# Reading a nanobody interface through its mutants: a branched-chain-amino-acid transaminase

The target is a branched-chain-amino-acid transaminase, and the binder is a nanobody; each chain is numbered sequentially.

Target sequence: MIQALVNGIWKSFDEKDLQPGTNSFKMNSGLYETFRTKNFKPVLLKQHLDRLFQSAEKINLKIMYSKTEIEKMIKIVINNFHEKNQRARVIVFKDILVVYTTALDLDIQIYDGVDTLTVSYERNTPDIKTTDYKGCLDAYKKANKKSCFEAILLDRNNYILEGSRSNVFWVISNSLFTRKDNVLPGITRKTIIEHSPIPIHYGKLKIFDINRVDELFLTNSGSGIIPVRKVDSMIINNSSPGPITFKLLELFNLWSKKSFK

Starting nanobody, the first reference: QVQLVESGGGLVQPGGSLRLSCAASGFTSSIIAMGWYRQAPGKQRELVARFIDPESTKYADSVKGRFTISGDNAKNTVYLQMNSLKPEDTAVYYCNAVAFSRDVPGGLEEYWGQGTQVTVSS

Here is the predicted structure of the unmutated complex.
């Protein structure tokens, strides 16, 4: 059973209600945020709430609760859960706010490097994290069927955009790059851009040029920084994580701790 | 098949009362909220009332104090008691349900009934 706050009221749901099912109706324009806790403390909570409200403004969705009220609900849910490391989710749909957490089960082997699959797909509103993300979910499922951790999305010109559930960074000749636009402005990505001692350059990478990349890593709120060993059939780094990725992994742990207060 | 079945609409004189009922069936995931919307000719569909539980309800300003939403979560049923009806309340009333998506983990989906006509006329 999952305990959720729905407009501030406790409701219980079966865990299978949070699992994929059969085909259903198309999703409406809703918003969500996903982040993790460490020892009952939400990582980068302020940044996640700021993005939620910015996205709501962009789609003319009125959130019926203040950031402070939502923060209180989030902390209540986190403190009510039995595991100290949680995946938190906040969903806004019309006049409904849903807050719940689940156990965060990370496979630590992902930090040794993951395999990825490229998939041609462009999100309709790439700068907004909406509940209508079936296309990304389908790309993710395609990657998992091929034993890949993540799908890397390509535009119609075969440029790398983002992961289905992550942002992408890459290193060429000790220079660190990420894509500037047509990607979700991820909170982990933003934290790296704002706080990294290593300069970050904006660029575009065609999949054809992937053999020039020395390191590649993914970012998301649940797993942080995830080194990539392989993209399709191309090995990026057999000794993953590479030195720049490893340094950023260590720094992100420090930045996450600072976000607690 | 997911189905929302409305009942209780009809013709009533100004100042009169009606009670709408909606029963939901065929849901394989938990319903988060139920409610009523209405659409008058030439107007957009608007929220009338939303029910999450007895302690969490919401009303449109135009119906506050006259309409009361209630529900039976065990039966996935919601009711709208409409008192002091006015000609401006004339519309098709649609039952609405919001549930977790079966295709997108943690996503929400919205379901609609076929609608029931309410006409307030002398």
């Amino acid at each position: 059973m999952i305990q959720a706050l729905v407009n501030g009221i406790w409701k219980s749901f079966d865990e299978k209600d949070l699992q994929p099912g059969t085909n259903s109706f198309k999703m409406n324009s809703g918003l969500y945020e996903t982040f993790r806790t460490k020892n009952f403390k939400p990582v980068l909570l302020k940044q996640h709430l700021d993005r939620l409200f910015q996205s709501a403004e962009k789609i003319n969705l009125k959130i019926m609760y203040s950031k402070t009220e939502i923060e209180k609900m989030i902390k209540i849910v986190i403190n009510n859960f039995h595991e100290k490391n949680q995946r938190a989710r906040v969903i806004v749909f019309k006049d409904i706010l849903v807050v719940y957490t689940t156990a965060l089960d990370l496979d630590i082997q992902i930090y040794d490097g993951v395999d990825t699959l490229t998939v041609s797909y462009e999100r309709n509103t790439p700068d907004i994290k909406t509940t209508d993300y079936k296309g990304c979910l389908d790309a993710y499922k395609k990657a998992n069927k091929k034993s890949c951790f993540e799908a890397i999305l390509l535009d119609r010109n075969n440029y790398i955009l983002e992961g289905s559930r992550s942002n992408v960074f890459w290193v060429i000749s000790n220079s660190l790059f990420t894509r500037k636009d047509n990607v979700l402005p991820g909170i982990t990505r933003k934290t790296i851009i704002e706080h990294s001692p290593i300069p970050i350059h904006y660029g575009k990478l065609k999949i054809f040029d992937i053999n020039r990349v020395d390191e590649l890593f993914l970012t998301n709120s649940g797993s942080g920084i995830i080194p990539v060993r392989k993209v399709d059939s191309m090995i990026i780094n057999n000794s993953s994580p590479g030195p720049i990725t490893f340094k950023l992994l260590e720094l992100f742990n420090l930045w996450s701790k600072k976000s607690f207060k | 098949q997911v189905q929302l079945v409305e009942s209780g609409g009809g013709l009533v004189q100004p100042g009169g009362s009606l009670r709408l009922s909606c029963a939901a069936s065929g849901f394989t995931s938990s319903i988060i909220a139920m409610g009523w919307y209405r659409q008058a000719p030439g107007k957009q569909r608007e929220l009338v009332a939303r029910f999450i539980d007895p302690e969490s309800t919401k009303y449109a300003d135009s119906v506050k104090g006259r309409f009361t939403i209630s529900g039976d979560n065990a039966k996935n049923t919601v009711y709208l008691q409409m008192n002091s009806l006015k000609p401006e309340d004339t519309a098709v009333y649609y039952c609405n349900a919001v549930a977790f998506s079966r295709d997108v983990p943690g996503g929400l989906e919205e379901y609609w009934g076929q609608g029931t006509q309410v006409t307030v006329s002398s």

Every structure and every change in binding described here is computed by a model; none of it has been measured.

## I52L + D103G

What happens when I52, in CDR2, becomes leucine while D103, in CDR3, loses its side chain to glycine?

Prediction: the I52L+D103G mutant is tolerated, with binding about unchanged, and the reference stays as it is. The binder's L52 keeps what I52 has: contact with target V6 and N7, and a backbone hydrogen bond to K11. At 103 the change is larger. The aspartate side chain hydrogen-bonds to the backbone of target N23 and S24, while G103 only grazes that loop. Since the total hardly moves, those bonds probably contribute little in this pose, though a paired test cannot prove it.

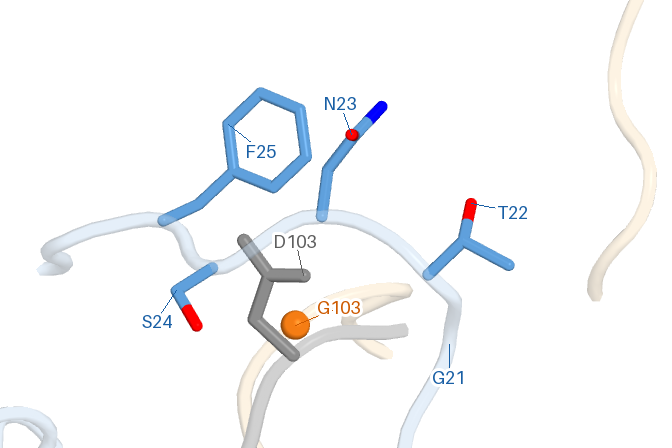
Close-up of D103G, with the old side chain in gray, the new one in orange and target residues G21, T22, N23, S24 and F25 in blue. Each close-up shows one of several predicted models, with close polar atoms joined by dashes; only those that persist from model to model count as bonds in the text.

## Y111W

Y111 lies near the end of CDR3. Does a larger aromatic ring there matter?

Prediction: binding is essentially unchanged, so the reference is kept. Neither Y111 nor W111 holds a steady contact with the target, which fits the flat result. The neighboring binder residue E110 gains some contact with target K94, but no benefit shows. A bulkier ring has little to offer where there is no target surface to cover.

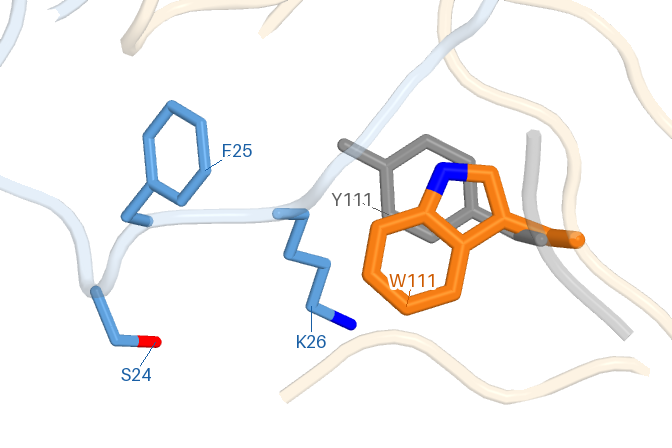
Close-up of Y111W, with target residues S24, F25 and K26.

## A33I + F100Y

A33 sits in CDR1 and F100 in CDR3. How does the nanobody fare with a bigger aliphatic group at the first and an added hydroxyl at the second?

Prediction: this mutant scores far below the reference, which stands. The model no longer places the binder with confidence, so there are no new contacts to read. In the reference, A33 just brushes target I96, while F100 lies against F13, D17 and L18. Extra bulk at 33 or extra polarity at 100 could each be unwelcome; the pair does not say which.

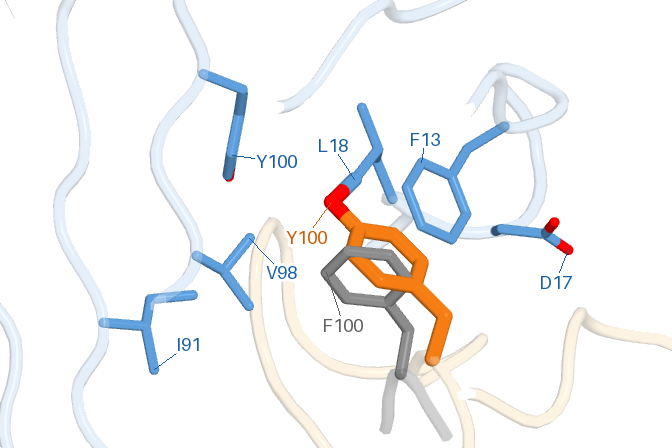
Close-up of F100Y, with target residues F13, D17, L18, I91, V98 and Y100.

## S29T

S29 is a small polar residue in CDR1. What does one additional methyl group do?

Prediction: almost nothing; the replacement is tolerated, and the reference does not change. Serine and threonine alike make only a glancing contact with target D17. The two side chains are close in size and both carry a hydroxyl, which probably explains why the model sees them as interchangeable here.

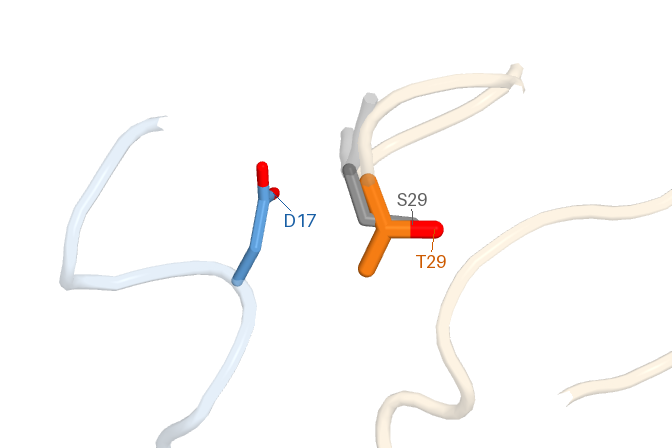
Close-up of S29T, with target residue D17.

## I32L + R50K

Both replacements look conservative: one aliphatic residue for another in CDR1, and one positive charge for another in CDR2. Are they?

Prediction: no, the mutant is damaging, and the reference is retained. I32 normally sits against the target's V6, F13 and V98, and R50 lies on D95 and I96 while forming a salt bridge with D95. With both replaced, the placement becomes uncertain. Keeping the general character of each side chain is evidently not enough for the pair, but which replacement costs more remains open.

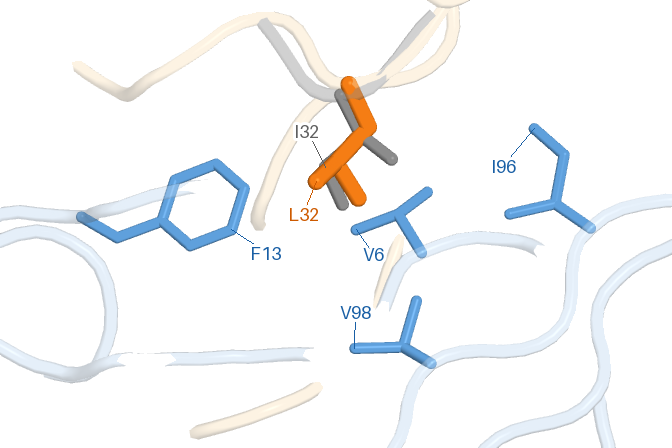
Close-up of I32L, with target residues V6, F13, I96 and V98.

## S56P

S56 lies in CDR2. What follows when this small polar residue becomes proline?

Prediction: the replacement is advantageous, and the S56P mutant becomes the new reference. S56 touches target N7 and I9 only lightly, and P56 has no steady target contact at all. The differences appear around it: binder residues I52 and E55 now reach I9, and A33 settles against I96, although I52 gives up its backbone hydrogen bond to K11. The gain therefore seems to be indirect, coming through neighbors rather than through the proline's own touch.

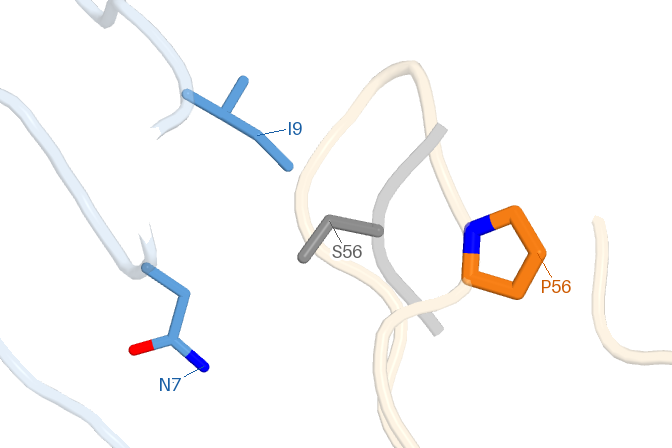
Close-up of S56P, with target residues N7 and I9.

## F100W + R102S

Now CDR3 changes twice: F100 becomes a larger aromatic, and R102 gives up its long charged side chain for a short polar one. Does the exchange pay?

Prediction: binding is improved, and both replacements are carried forward in the new reference. Where F100 meets the target's F13, L18, V98 and Y100, W100 keeps all of these and adds D17 and I91. S102 shares a backbone-to-backbone hydrogen bond with target G21, where R102 makes only loose contacts. Tryptophan's greater size probably helps it cover this largely hydrophobic patch, but the pair shares the credit.

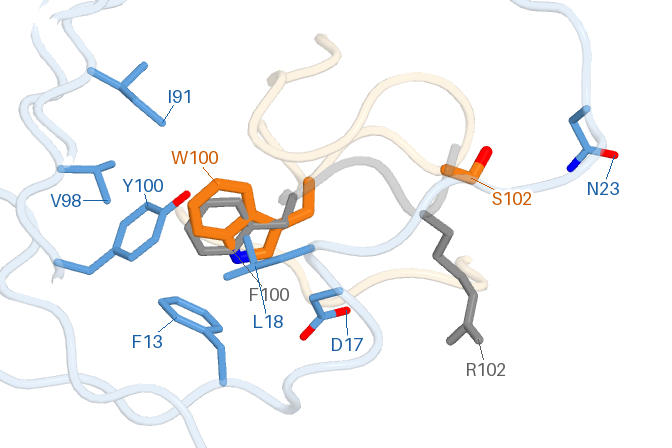
Close-up of F100W and R102S, with target residues F13, D17, L18, N23, I91, V98 and Y100.

## S29P + K58D

What if S29 in CDR1 becomes proline while K58 in CDR2 switches from positive to negative?

Prediction: the mutant scores far below the reference, which is unchanged. P29 actually gains contact with target D17. K58, though, lies near the acidic D95, and D58 turns up beside N7 instead. The binder's R50 also loses its packing against D95, while S30 and A33 let go of F13 and I96. A negative charge near D95 is a plausible cause, though the proline was not tested alone.

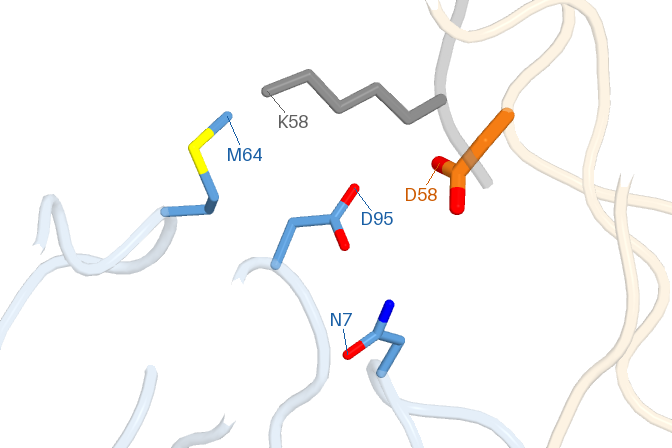
Close-up of K58D, with target residues N7, M64 and D95.

## R50Y + L108F

R50 in CDR2 becomes an uncharged aromatic, and L108 in CDR3 a larger, aromatic hydrophobe. Can rings do these jobs?

Prediction: the pair is strongly damaging, and the reference holds. The modelled placement is no longer reliable. In the reference, R50 forms a salt bridge with target D95, and L108 rests on I91 and F93. Tyrosine has no charge with which to answer D95, a likely part of the loss, but the phenylalanine may contribute too.

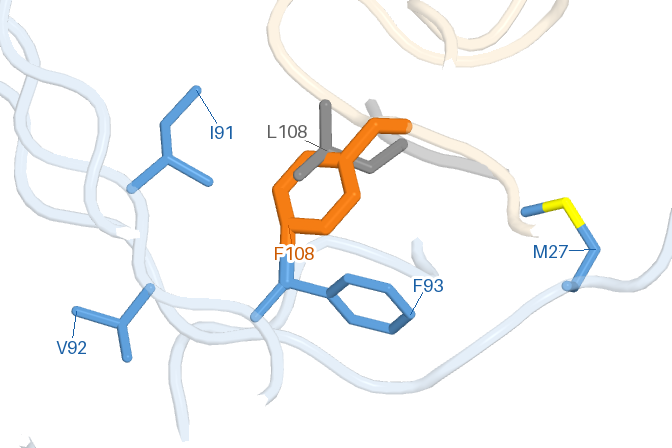
Close-up of L108F, with target residues M27, I91, V92 and F93.

## K58P + L108T

The same two loops are tested again: K58 loses its charge to proline, and L108 becomes the smaller, more polar threonine. What does the model say?

Prediction: binding is greatly reduced, and the reference remains. P58 has no steady target contact, and T108 only skims F25 and M27 where L108 covers I91 and F93. Other binder contacts go as well: R50 packing on D95, the D53 backbone hydrogen bond to K11, and W100 against target Y100. Threonine probably suits the hydrophobic I91 and F93 less well than leucine, though K58P may share the blame.

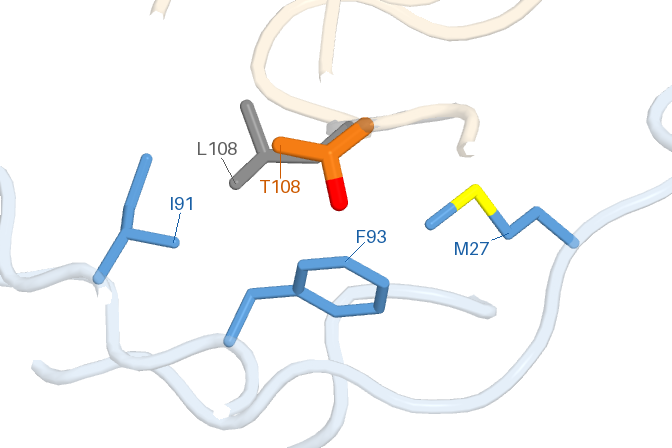
Close-up of L108T, with target residues M27, I91 and F93.

## I32F + S102T

Could a ring at CDR1 position 32, together with one more methyl group at CDR3 position 102, strengthen the fit?

Prediction: the mutant falls far below the reference, so neither replacement is kept. On paper the contacts look healthy. F32 still meets the target's V6 and F13 and adds V98, and T102 preserves the backbone-to-backbone hydrogen bond with G21. The contacts do not explain this result, a reminder that touching more residues does not guarantee a better prediction.

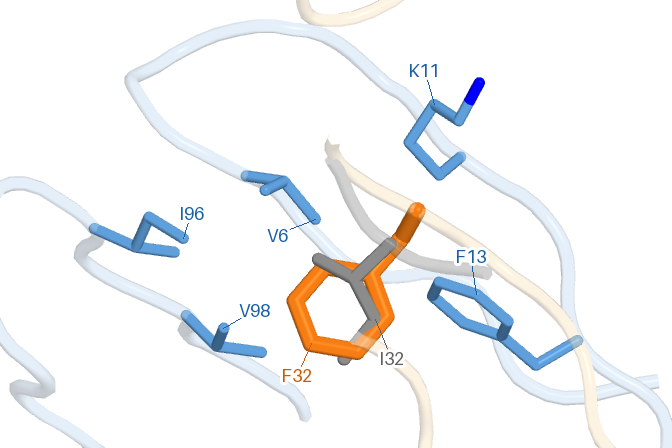
Close-up of I32F, with target residues V6, K11, F13, I96 and V98.

## D53L + P54M

Two adjacent CDR2 residues, D53 and P54, both become flexible hydrophobes. Is that a good trade?

Prediction: it is severely damaging, and the reference stays. D53 offers a backbone hydrogen bond to target K11, and P54 lightly touches I9. Once both are replaced, the model cannot settle the binder with confidence. The contacts show what is at stake but not why the pair fails, or which member matters more.

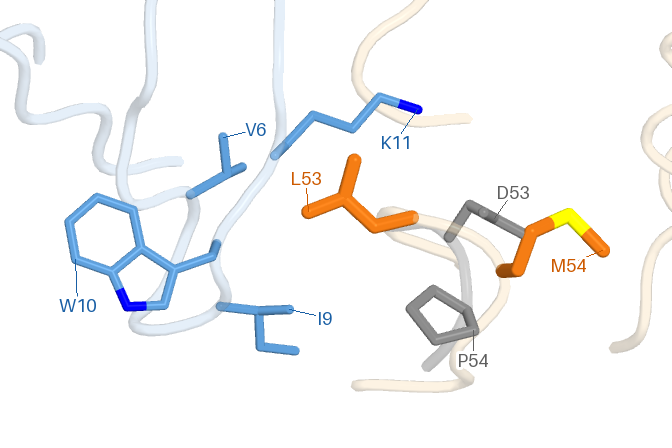
Close-up of D53L and P54M, with target residues V6, I9, W10 and K11.

## I31Q + G106T

I31 in CDR1 turns polar, and G106 in CDR3 acquires a side chain. Does the interface accept them?

Prediction: binding is reduced, and the reference is kept. Q31 grazes target K11 and F13, much as I31 grazes F13. T106 makes firmer contact than glycine did, lying on R89 and I91. Elsewhere the binder loses the S30 backbone hydrogen bond to D17, the D53 one to K11, and the contact between A33 and I96. The added bulk at 106 may disturb its surroundings, but the pairing leaves that uncertain.

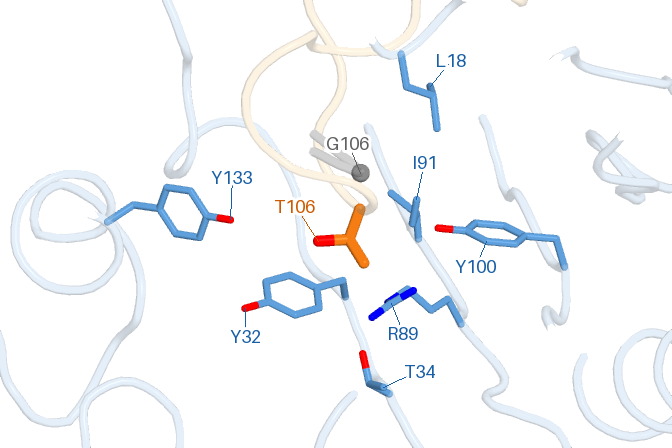
Close-up of G106T, with target residues L18, Y32, T34, R89, I91, Y100 and Y133.

## I32T

Position 32 now changes alone. Can threonine, branched like isoleucine but smaller and more polar, stand in for it?

Prediction: no; this single replacement is strongly damaging, and the reference stands. I32 lies on target V6 and F13, while T32 keeps only F13. The binder also loses R50 packing on D95, the D53 backbone bond to K11, and W100 against Y100; a new contact between T57 and I9 does not compensate. A more polar side chain is probably a poor match for this hydrophobic spot.

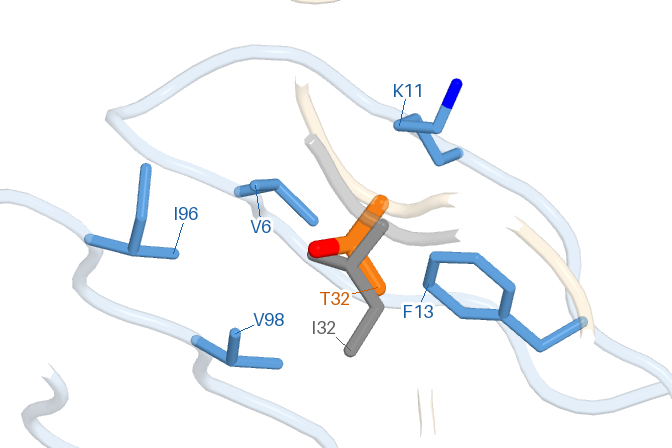
Close-up of I32T, with target residues V6, K11, F13, I96 and V98.

## D53Y + S101V

In CDR2, D53 becomes a large aromatic; in CDR3, S101 becomes a small hydrophobe. What becomes of the complex?

Prediction: the mutant scores above the reference and replaces it, carrying both changes forward. The binder shifts on the target. Y53 keeps the backbone hydrogen bond to K11, and V101 forms a backbone-to-backbone bond with Q19 and rests on G21. W100 reaches I2, P105 reaches Y32, and D103 forms a salt bridge with R87, while S30 loses its contacts with F13 and D17. The new contacts probably outweigh the lost ones, but no single replacement can claim the gain.

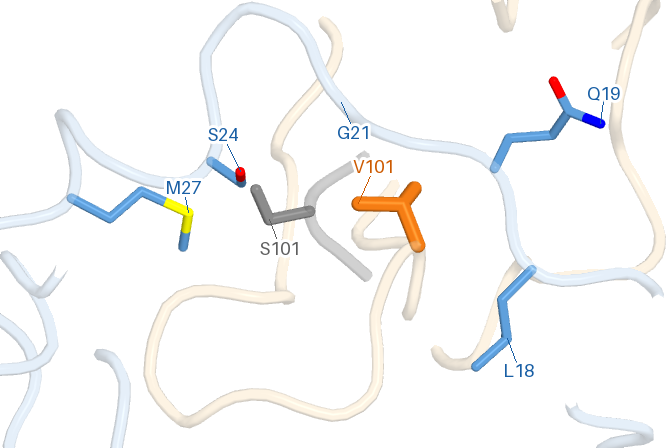
Close-up of S101V, with target residues L18, Q19, G21, S24 and M27.

## The final nanobody

The last reference is the overall best. It combines S56P, F100W, R102S, D53Y and S101V, and its predicted binding is far better than that of the starting nanobody.

Final nanobody sequence: QVQLVESGGGLVQPGGSLRLSCAASGFTSSIIAMGWYRQAPGKQRELVARFIYPEPTKYADSVKGRFTISGDNAKNTVYLQMNSLKPEDTAVYYCNAVAWVSDVPGGLEEYWGQGTQVTVSS

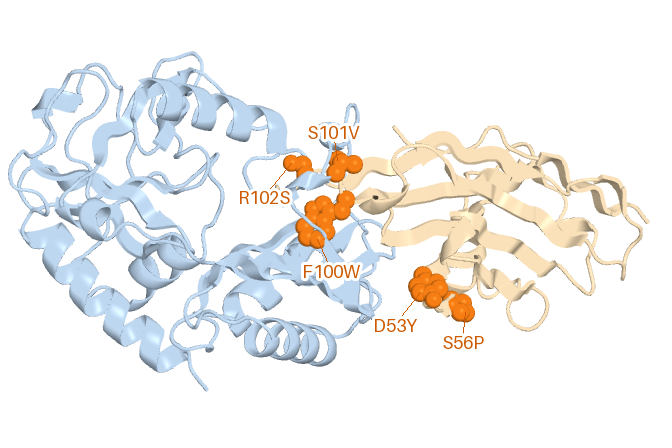
The whole final complex, with the target in pale blue, the binder in pale orange and the side chains that differ from the start as orange spheres.

## What this target wants from a binder

The predictions favor a binder that joins a hydrophobic center to well-placed charges. At the center, position 32 wants isoleucine, which faces target V6 and F13. Threonine alone is strongly damaging there, and leucine and phenylalanine fail in pairs. Position 100 appears to want a large aromatic: tryptophan arrives in an improved pair and finally covers I2, A4, F13 and Y100. Leucine is the safest choice at 108, since phenylalanine and threonine both appear in failed pairs.

Around D95, the predictions favor positive charge. R50 forms a salt bridge with it and K58 lies close by; every replacement tried at either position belongs to a losing pair, even R50K. On the opposite side of the charge balance, binder E110 pairs with target K94 and D103 with R87. D103 seemed dispensable in the starting pose, but the final pose gives it a new role that has not been retested.

Loop shape matters too. S56P helps on its own without steady contact, and backbone bonds to K11 and Q19 accompany the final pose. Tyrosine at 53 and valine at 101 are favored as a pair, whereas D53L+P54M is not. S29T and Y111W change little, so those positions offer little leverage.

What to avoid, then, is polarity at 32, negative charge near D95, and the assumption that a similar side chain, or one with more contacts, will do as well.